Designing a Minibinder Against a YCII-Related Protein

The target is the YCII-related domain-containing protein from Smittium culicis, possibly just one domain of it.

Target sequence: MENSSQSVLANDKFYHVTIKDYTDSECIDRRMKVREPHLKELNMLIEKKTIVFAGALIGKSSSSNTNIMVGSAIVVRADNEANARKILENDQFAKNDVWDMSTFEISEIKPVLN

Starting binder sequence: SLEESNDEIRKQIADIFYKAMNEFDEDASEDEFYQFHMDMSDAKAAMRKAGASEEEILAEIDKKRDAFVAKMEARKREREARN

All the structures and binding effects that follow come from computational prediction, not from measurement.

Problem. True or false: a variant with Asn22→Asp, Ser41→Ile and Lys63→Gln, one mutation in each binder helix, would outperform the starting design.

Solution. False, it is predicted to underperform. Neither design can be placed reliably on the target, so there are no contacts to compare, and no single mutation can be blamed. The starting design remains the parent, the best design so far and the one we mutate next.

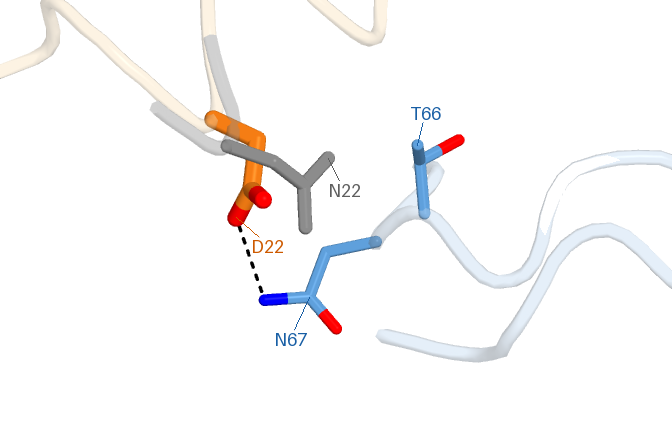
Asn22→Asp with target Thr66 and Asn67, the old side chain in gray, the new one in orange and target residues in blue. Each close-up shows one of several predicted models, with close polar atoms joined by dashes; only those that persist from model to model count as bonds in the text.

Problem. If we swap in Asn22→His alone, in the first helix, does the binder hold onto the target any differently?

Solution. Yes, it is predicted to lose hold. A small amide becomes a bulkier ring, which may suit the position less well, but without a trustworthy pose we cannot say what it would meet.

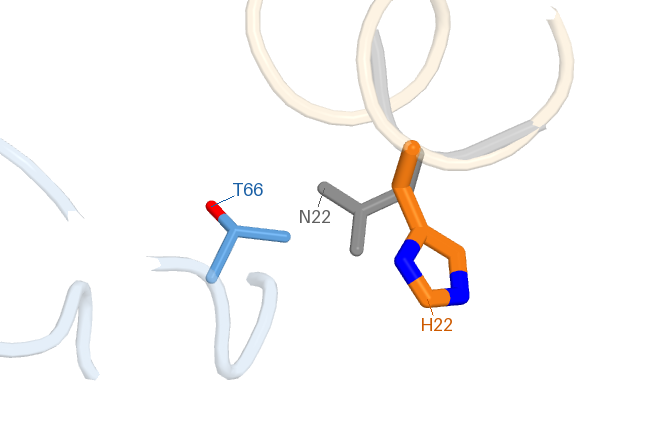
Asn22→His with target Thr66, the old binder overlaid on the new pose.

Problem. Say whether Glu30→Gln, in the binder's second helix, raises binding.

Solution. It doesn't; predicted binding is flat. The neutral glutamine grazes target Arg35, while the parent offers no dependable pose for comparison. So light a touch apparently adds little, and Glu30 stays.

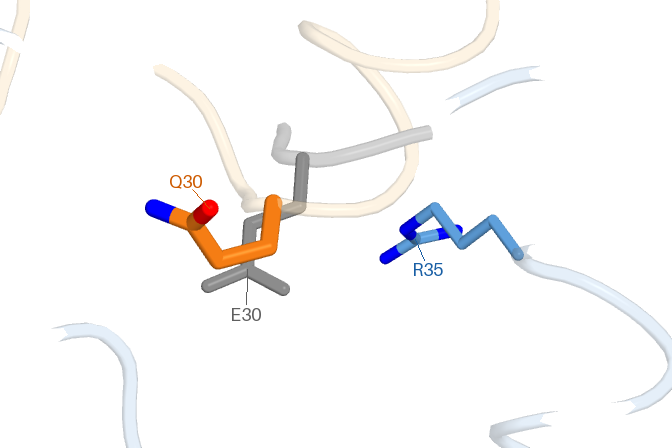
Glu30→Gln with target Arg35.

Problem. True or false: combining Asn22→His in the first helix with Glu30→Tyr and Met38→Glu in the second would beat the parent.

Solution. False, the prediction is worse, and the binding mode remains uncertain. His22 was already unfavorable alone. Its companions fail to rescue it, though we cannot judge them individually.

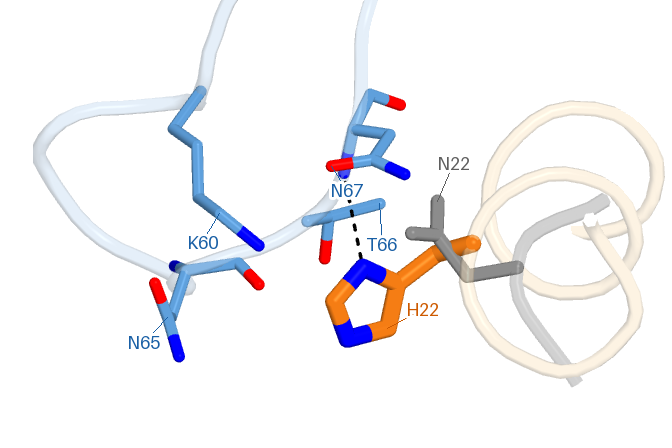
Asn22→His with target Lys60, Asn65, Thr66 and Asn67.

Problem. Does swapping in Lys11→Thr, in the first helix, change the binder's hold?

Solution. Not really; the modelled hold is the same as before. Trading a long, positive side chain for a short, neutral one leaves the binder without a clear place on the target. We keep Lys11.

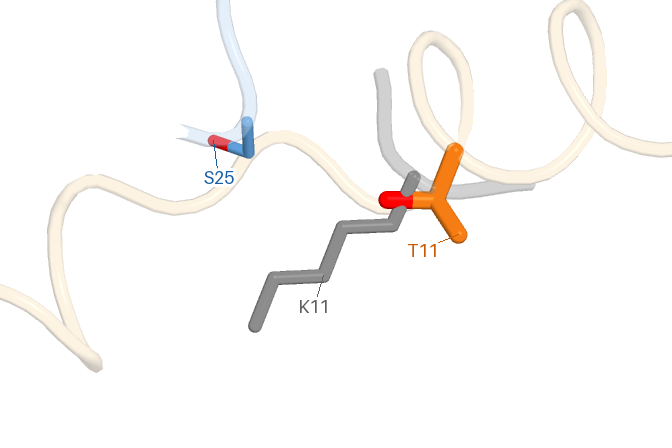
Lys11→Thr with target Ser25.

Problem. Say whether Tyr18→Leu and Lys19→Asn in the first helix, together with His37→Lys in the second, raise binding.

Solution. They don't; they lower predicted binding. The variant gives up two aromatic rings and relocates a positive charge. Any of these changes could matter, and no reliable contacts tell them apart.

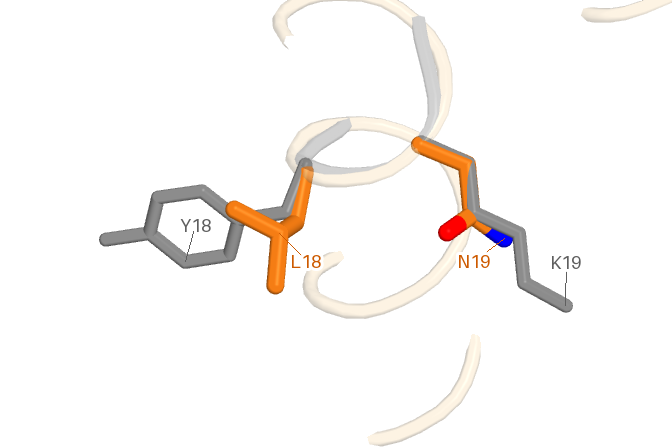
Tyr18→Leu and Lys19→Asn, the old binder overlaid on the new pose, with no target residue near enough to draw.

Problem. True or false: Asp31→Glu, in the second helix, would outperform the parent.

Solution. False, the two are predicted to tie. The side chain keeps its negative charge and grows by one carbon, which does not settle how the binder docks. Asp31 stays.

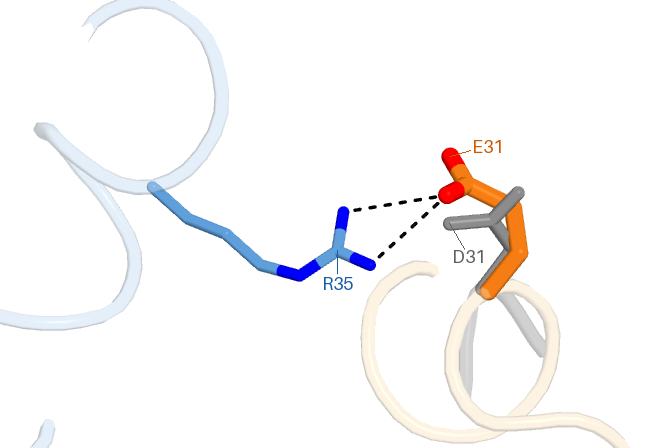
Asp31→Glu with target Arg35.

Problem. If we swap in Asn22→Ala, does the binder grip any differently?

Solution. Yes, its computed grip weakens. Alanine is small and generally favors helices, yet it loses just as the larger histidine does. The pose is still unresolved, but we can infer that something about asparagine's own shape or hydrogen bonding is useful here.

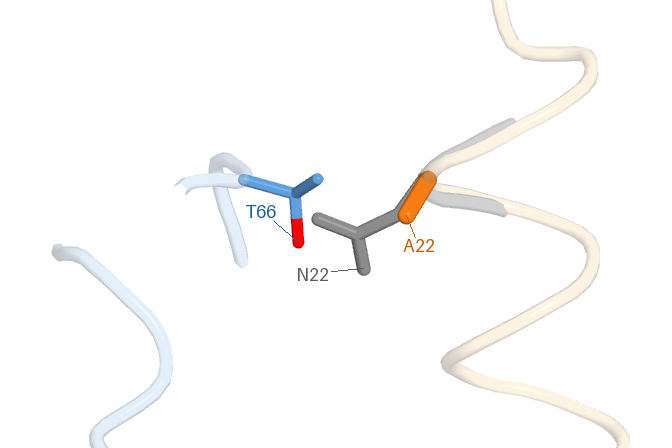
Asn22→Ala with target Thr66, the old binder overlaid on the new pose.

Problem. Say whether Glu4→Gln and Asn22→Gln in the first helix, plus Asp31→Tyr in the second, raise binding.

Solution. They don't; expected binding falls, again with no credible pose. Glutamine preserves the amide at position 22 on a longer arm, but two negative charges vanish in the same variant, so the cause is open. Still, every variant that replaces Asn22 has fallen behind.

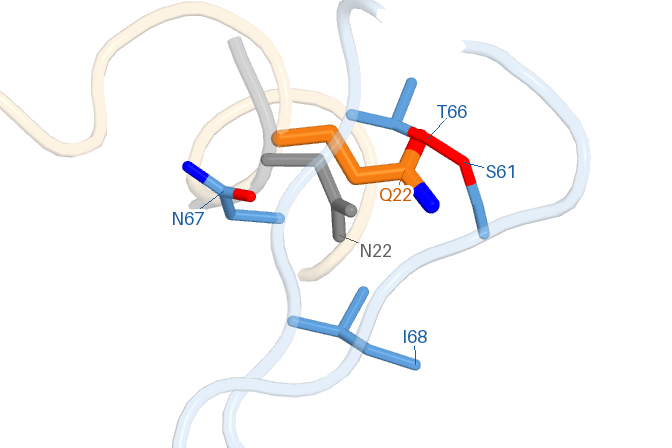
Asn22→Gln with target Ser61, Thr66, Asn67 and Ile68, the old binder overlaid on the new pose.

Problem. True or false: Glu23→Gln, in the first helix, would do better than the parent.

Solution. False, the predictions come out about even. This position tolerates losing its charge, but the docking stays undefined. Our parent is still the starting design.

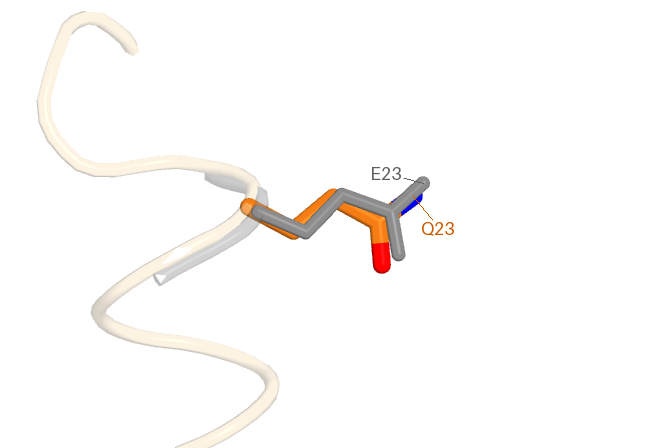
Glu23→Gln, with no target residue near enough to draw.

Problem. If we swap in His37→Tyr, in the second helix, does the binder hold on any differently?

Solution. Yes, it is predicted to hold on far better. Where the parent had no reliable pose, Tyr37 now packs against Ile28 and Met32 and hydrogen bonds to Asp29, all on a helix of the target.

Tyrosine plausibly suits this spot because it does two jobs. Its ring covers hydrophobic side chains, and its hydroxyl can reach the carboxylate beside them. Histidine is shorter and has a more polar ring. This variant becomes the parent.

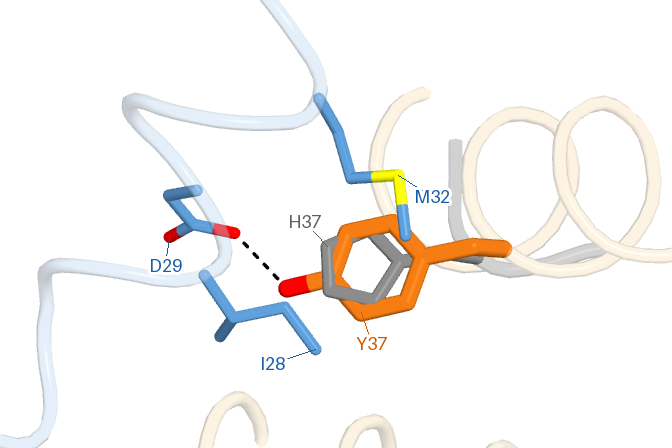
His37→Tyr with target Ile28, Asp29 and Met32.

Problem. Say whether Asp7→Glu, in the first helix, raises binding.

Solution. It does, in the prediction. Asp7 had no lasting contact with the target, whereas Glu7 rests against Ser25 in a target loop. The extra carbon may supply the reach, and glutamate also tends to suit helices better.

Elsewhere, binder Arg10 loses its salt bridge to target Asp29, and binder Tyr34 stops packing against target Glu36. The variant wins regardless, and we carry Glu7 forward.

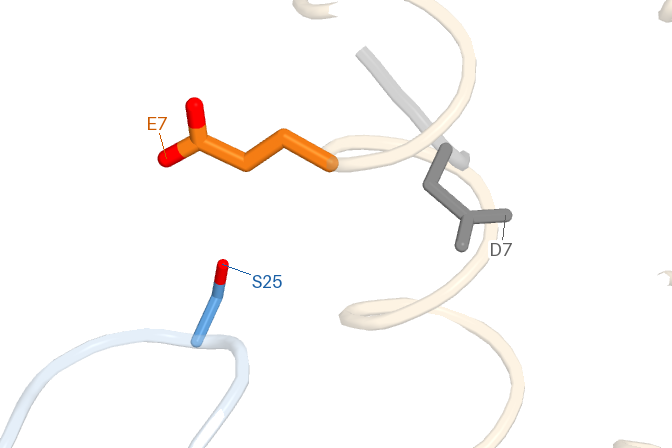
Asp7→Glu with target Ser25.

Problem. True or false: Glu54→Lys, in the third helix, would outperform this parent.

Solution. False, the computed result is a tie. Neither residue makes steady contact with the target. The bridge from binder Arg10 to target Asp29 returns, as does the packing of binder Tyr34 on target Glu36, which suggests that these contacts are not decisive. Glu54 stays.

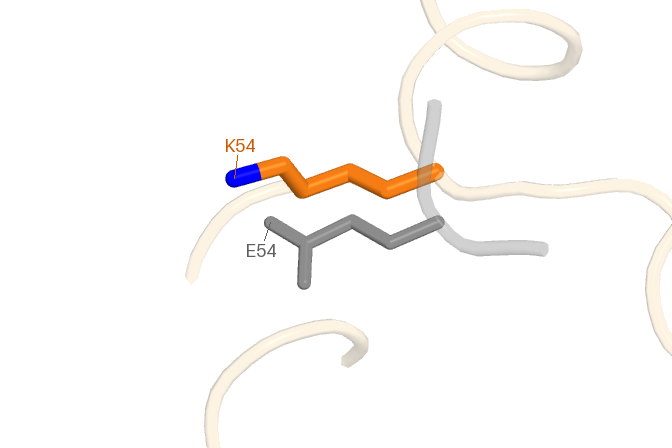
Glu54→Lys, with no target residue near enough to draw.

Problem. Does swapping in Ser41→Arg, in the second helix, alter the hold?

Solution. Not really; it is predicted to be the same as before. Ser41 only brushes target Asp29, and Arg41 packs against it. Opposite charges look promising, but no salt bridge appears, and the closer contact may not repay the cost of restraining a flexible side chain. We keep Ser41.

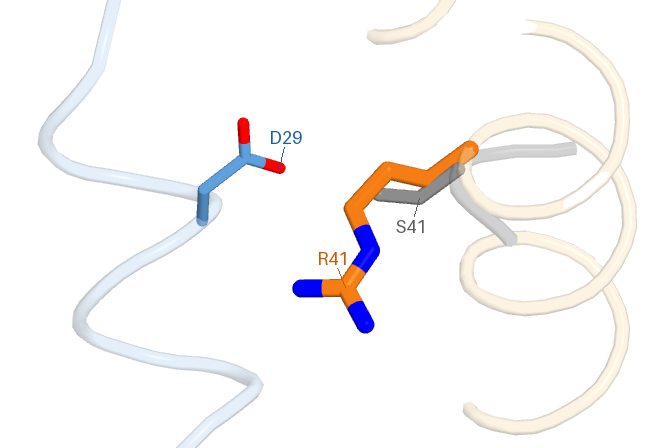
Ser41→Arg with target Asp29.

Problem. Say whether Tyr18→Val, in the first helix, raises binding.

Solution. It doesn't; it lowers predicted binding sharply. In the parent, Tyr18 packs against helical Ile28 and the strand residues Ile68 and Met69 of the target, and hydrogen bonds to the Met69 backbone. With valine, the binder no longer has a reliable pose.

Valine is hydrophobic too, but it is probably too short to span this patch, and its side chain cannot hydrogen bond. Tyr18 stays.

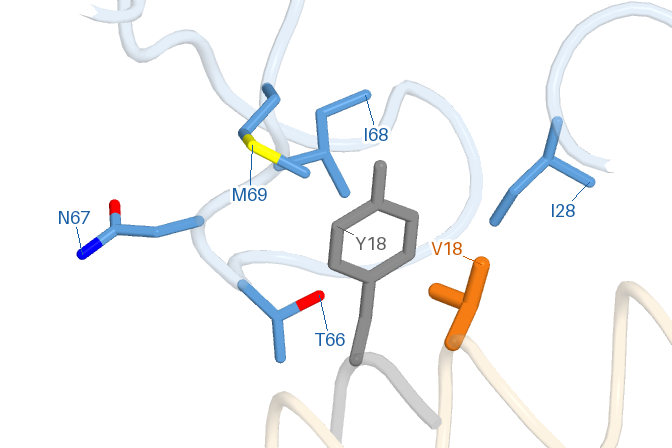
Tyr18→Val with target Ile28, Thr66, Asn67, Ile68 and Met69.

Problem. True or false: Asp25→Glu in a binder loop, Glu30→Asp in the second helix and Ile61→Val in the third would together outperform the parent.

Solution. True, they are predicted to outperform it. Positions 25 and 61 make no steady target contact before or after, and position 30 skims target Arg35 with either acid. The contacts therefore do not explain the gain, and we cannot credit any one mutation. All three go into the new parent.

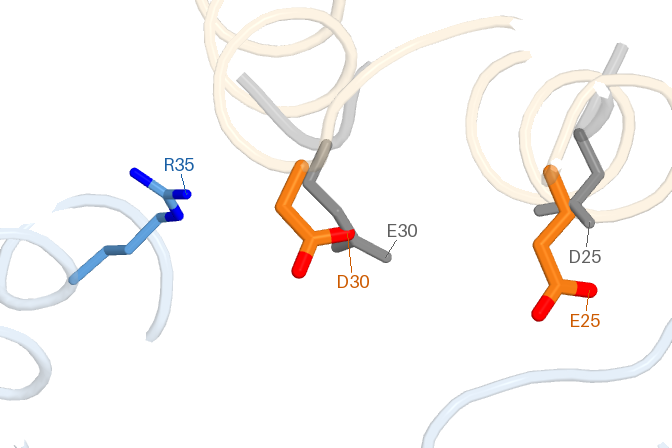
Glu30→Asp and Asp25→Glu, with target Arg35.

Problem. If we swap in Tyr18→Arg in the first helix, with Asp30→Arg and Asp31→Glu in the second, does the binder hold on any differently?

Solution. Yes, its predicted hold is far weaker, and the pose becomes unreliable. In the parent, Tyr18 lies on target Ile28, Ile68 and Met69, Asp30 lightly touches target Arg35, and Asp31 forms a salt bridge with that same arginine.

Arg18 would bring a charge to a hydrophobic patch, and Arg30 could repel Arg35. Glu31 keeps its charge and was harmless earlier, though in a poorly docked binder. The valine result makes losing Tyr18 a likely contributor, but this variant cannot apportion the damage. The parent stands.

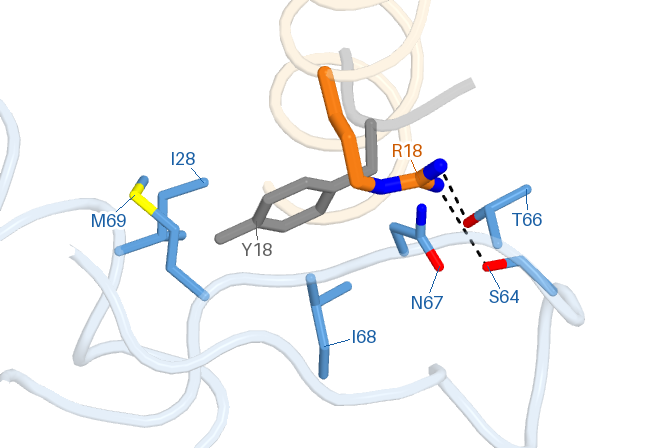
Tyr18→Arg with target Ile28, Ser64, Thr66, Asn67, Ile68 and Met69.

Problem. Say whether Tyr34→Phe, in the second helix, raises binding.

Solution. It doesn't; modelled binding is flat. Both rings pack against target Met32 and Arg35, so the ring appears to do the work and the hydroxyl seems dispensable. The parent keeps Tyr34.

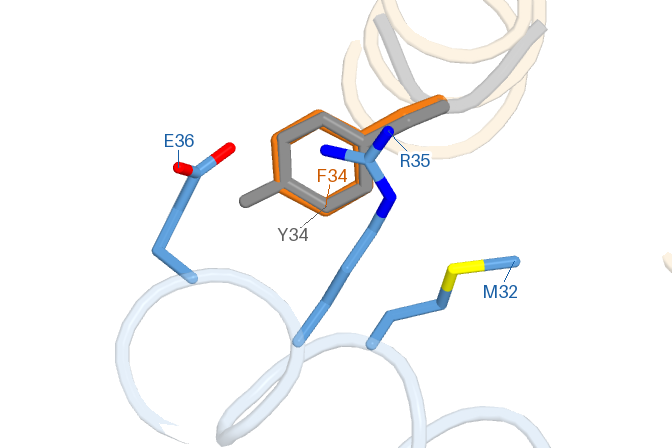
Tyr34→Phe with target Met32, Arg35 and Glu36.

That parent is the best design overall. It carries Asp7→Glu, Asp25→Glu, Glu30→Asp, His37→Tyr and Ile61→Val, and it is predicted to bind far better than the starting design, with a confidently modelled interface.

Final binder sequence: SLEESNEEIRKQIADIFYKAMNEFEEDASDDEFYQFYMDMSDAKAAMRKAGASEEEILAEVDKKRDAFVAKMEARKREREARN

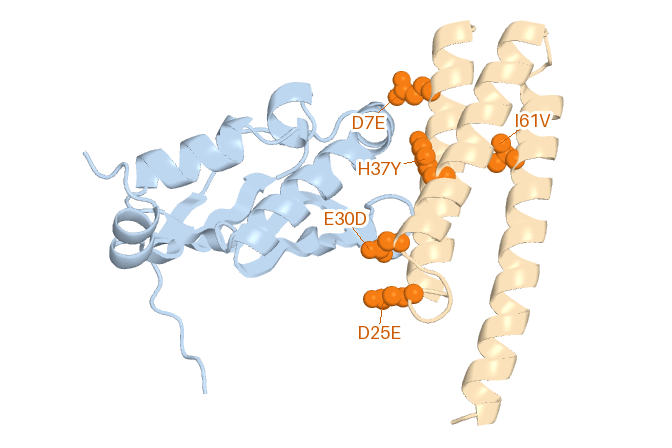
The whole final complex, with the target in pale blue, the binder in pale orange and side chains that differ from the start as orange spheres.

So what does this target want from a binder? The predictions favor aromatic side chains from the first two helices covering target Ile28, Met32, Ile68 and Met69. Tyrosine at binder position 37 gives the clearest gain, packing on Ile28 and Met32 while hydrogen bonding to Asp29. Tyr18 spans Ile28, Ile68 and Met69. Phe17, never varied, also covers Ile28 and Met32, and position 34 accepts either tyrosine or phenylalanine against Met32 and Arg35.

Around that core, the models favor matched polar partners. Binder Asp31 forms a salt bridge with target Arg35. Binder Arg10 forms one with target Glu26 and hydrogen bonds to Ser25, on which binder Lys11 also packs. Binder Asn22 rests on target Asn67 and hydrogen bonds to its backbone, which may explain why replacing it fared poorly even before the pose was clear. Glutamate is preferred to aspartate at binder position 7, although its contact with Ser25 is not among those seen in the final complex.

The predictions argue against shrinking Tyr18 or replacing Asn22 and, less certainly, against positive charge at binder position 18 or facing target Arg35. They also give no reason to expect a gain from an extra contact alone, as arginine at binder position 41 shows.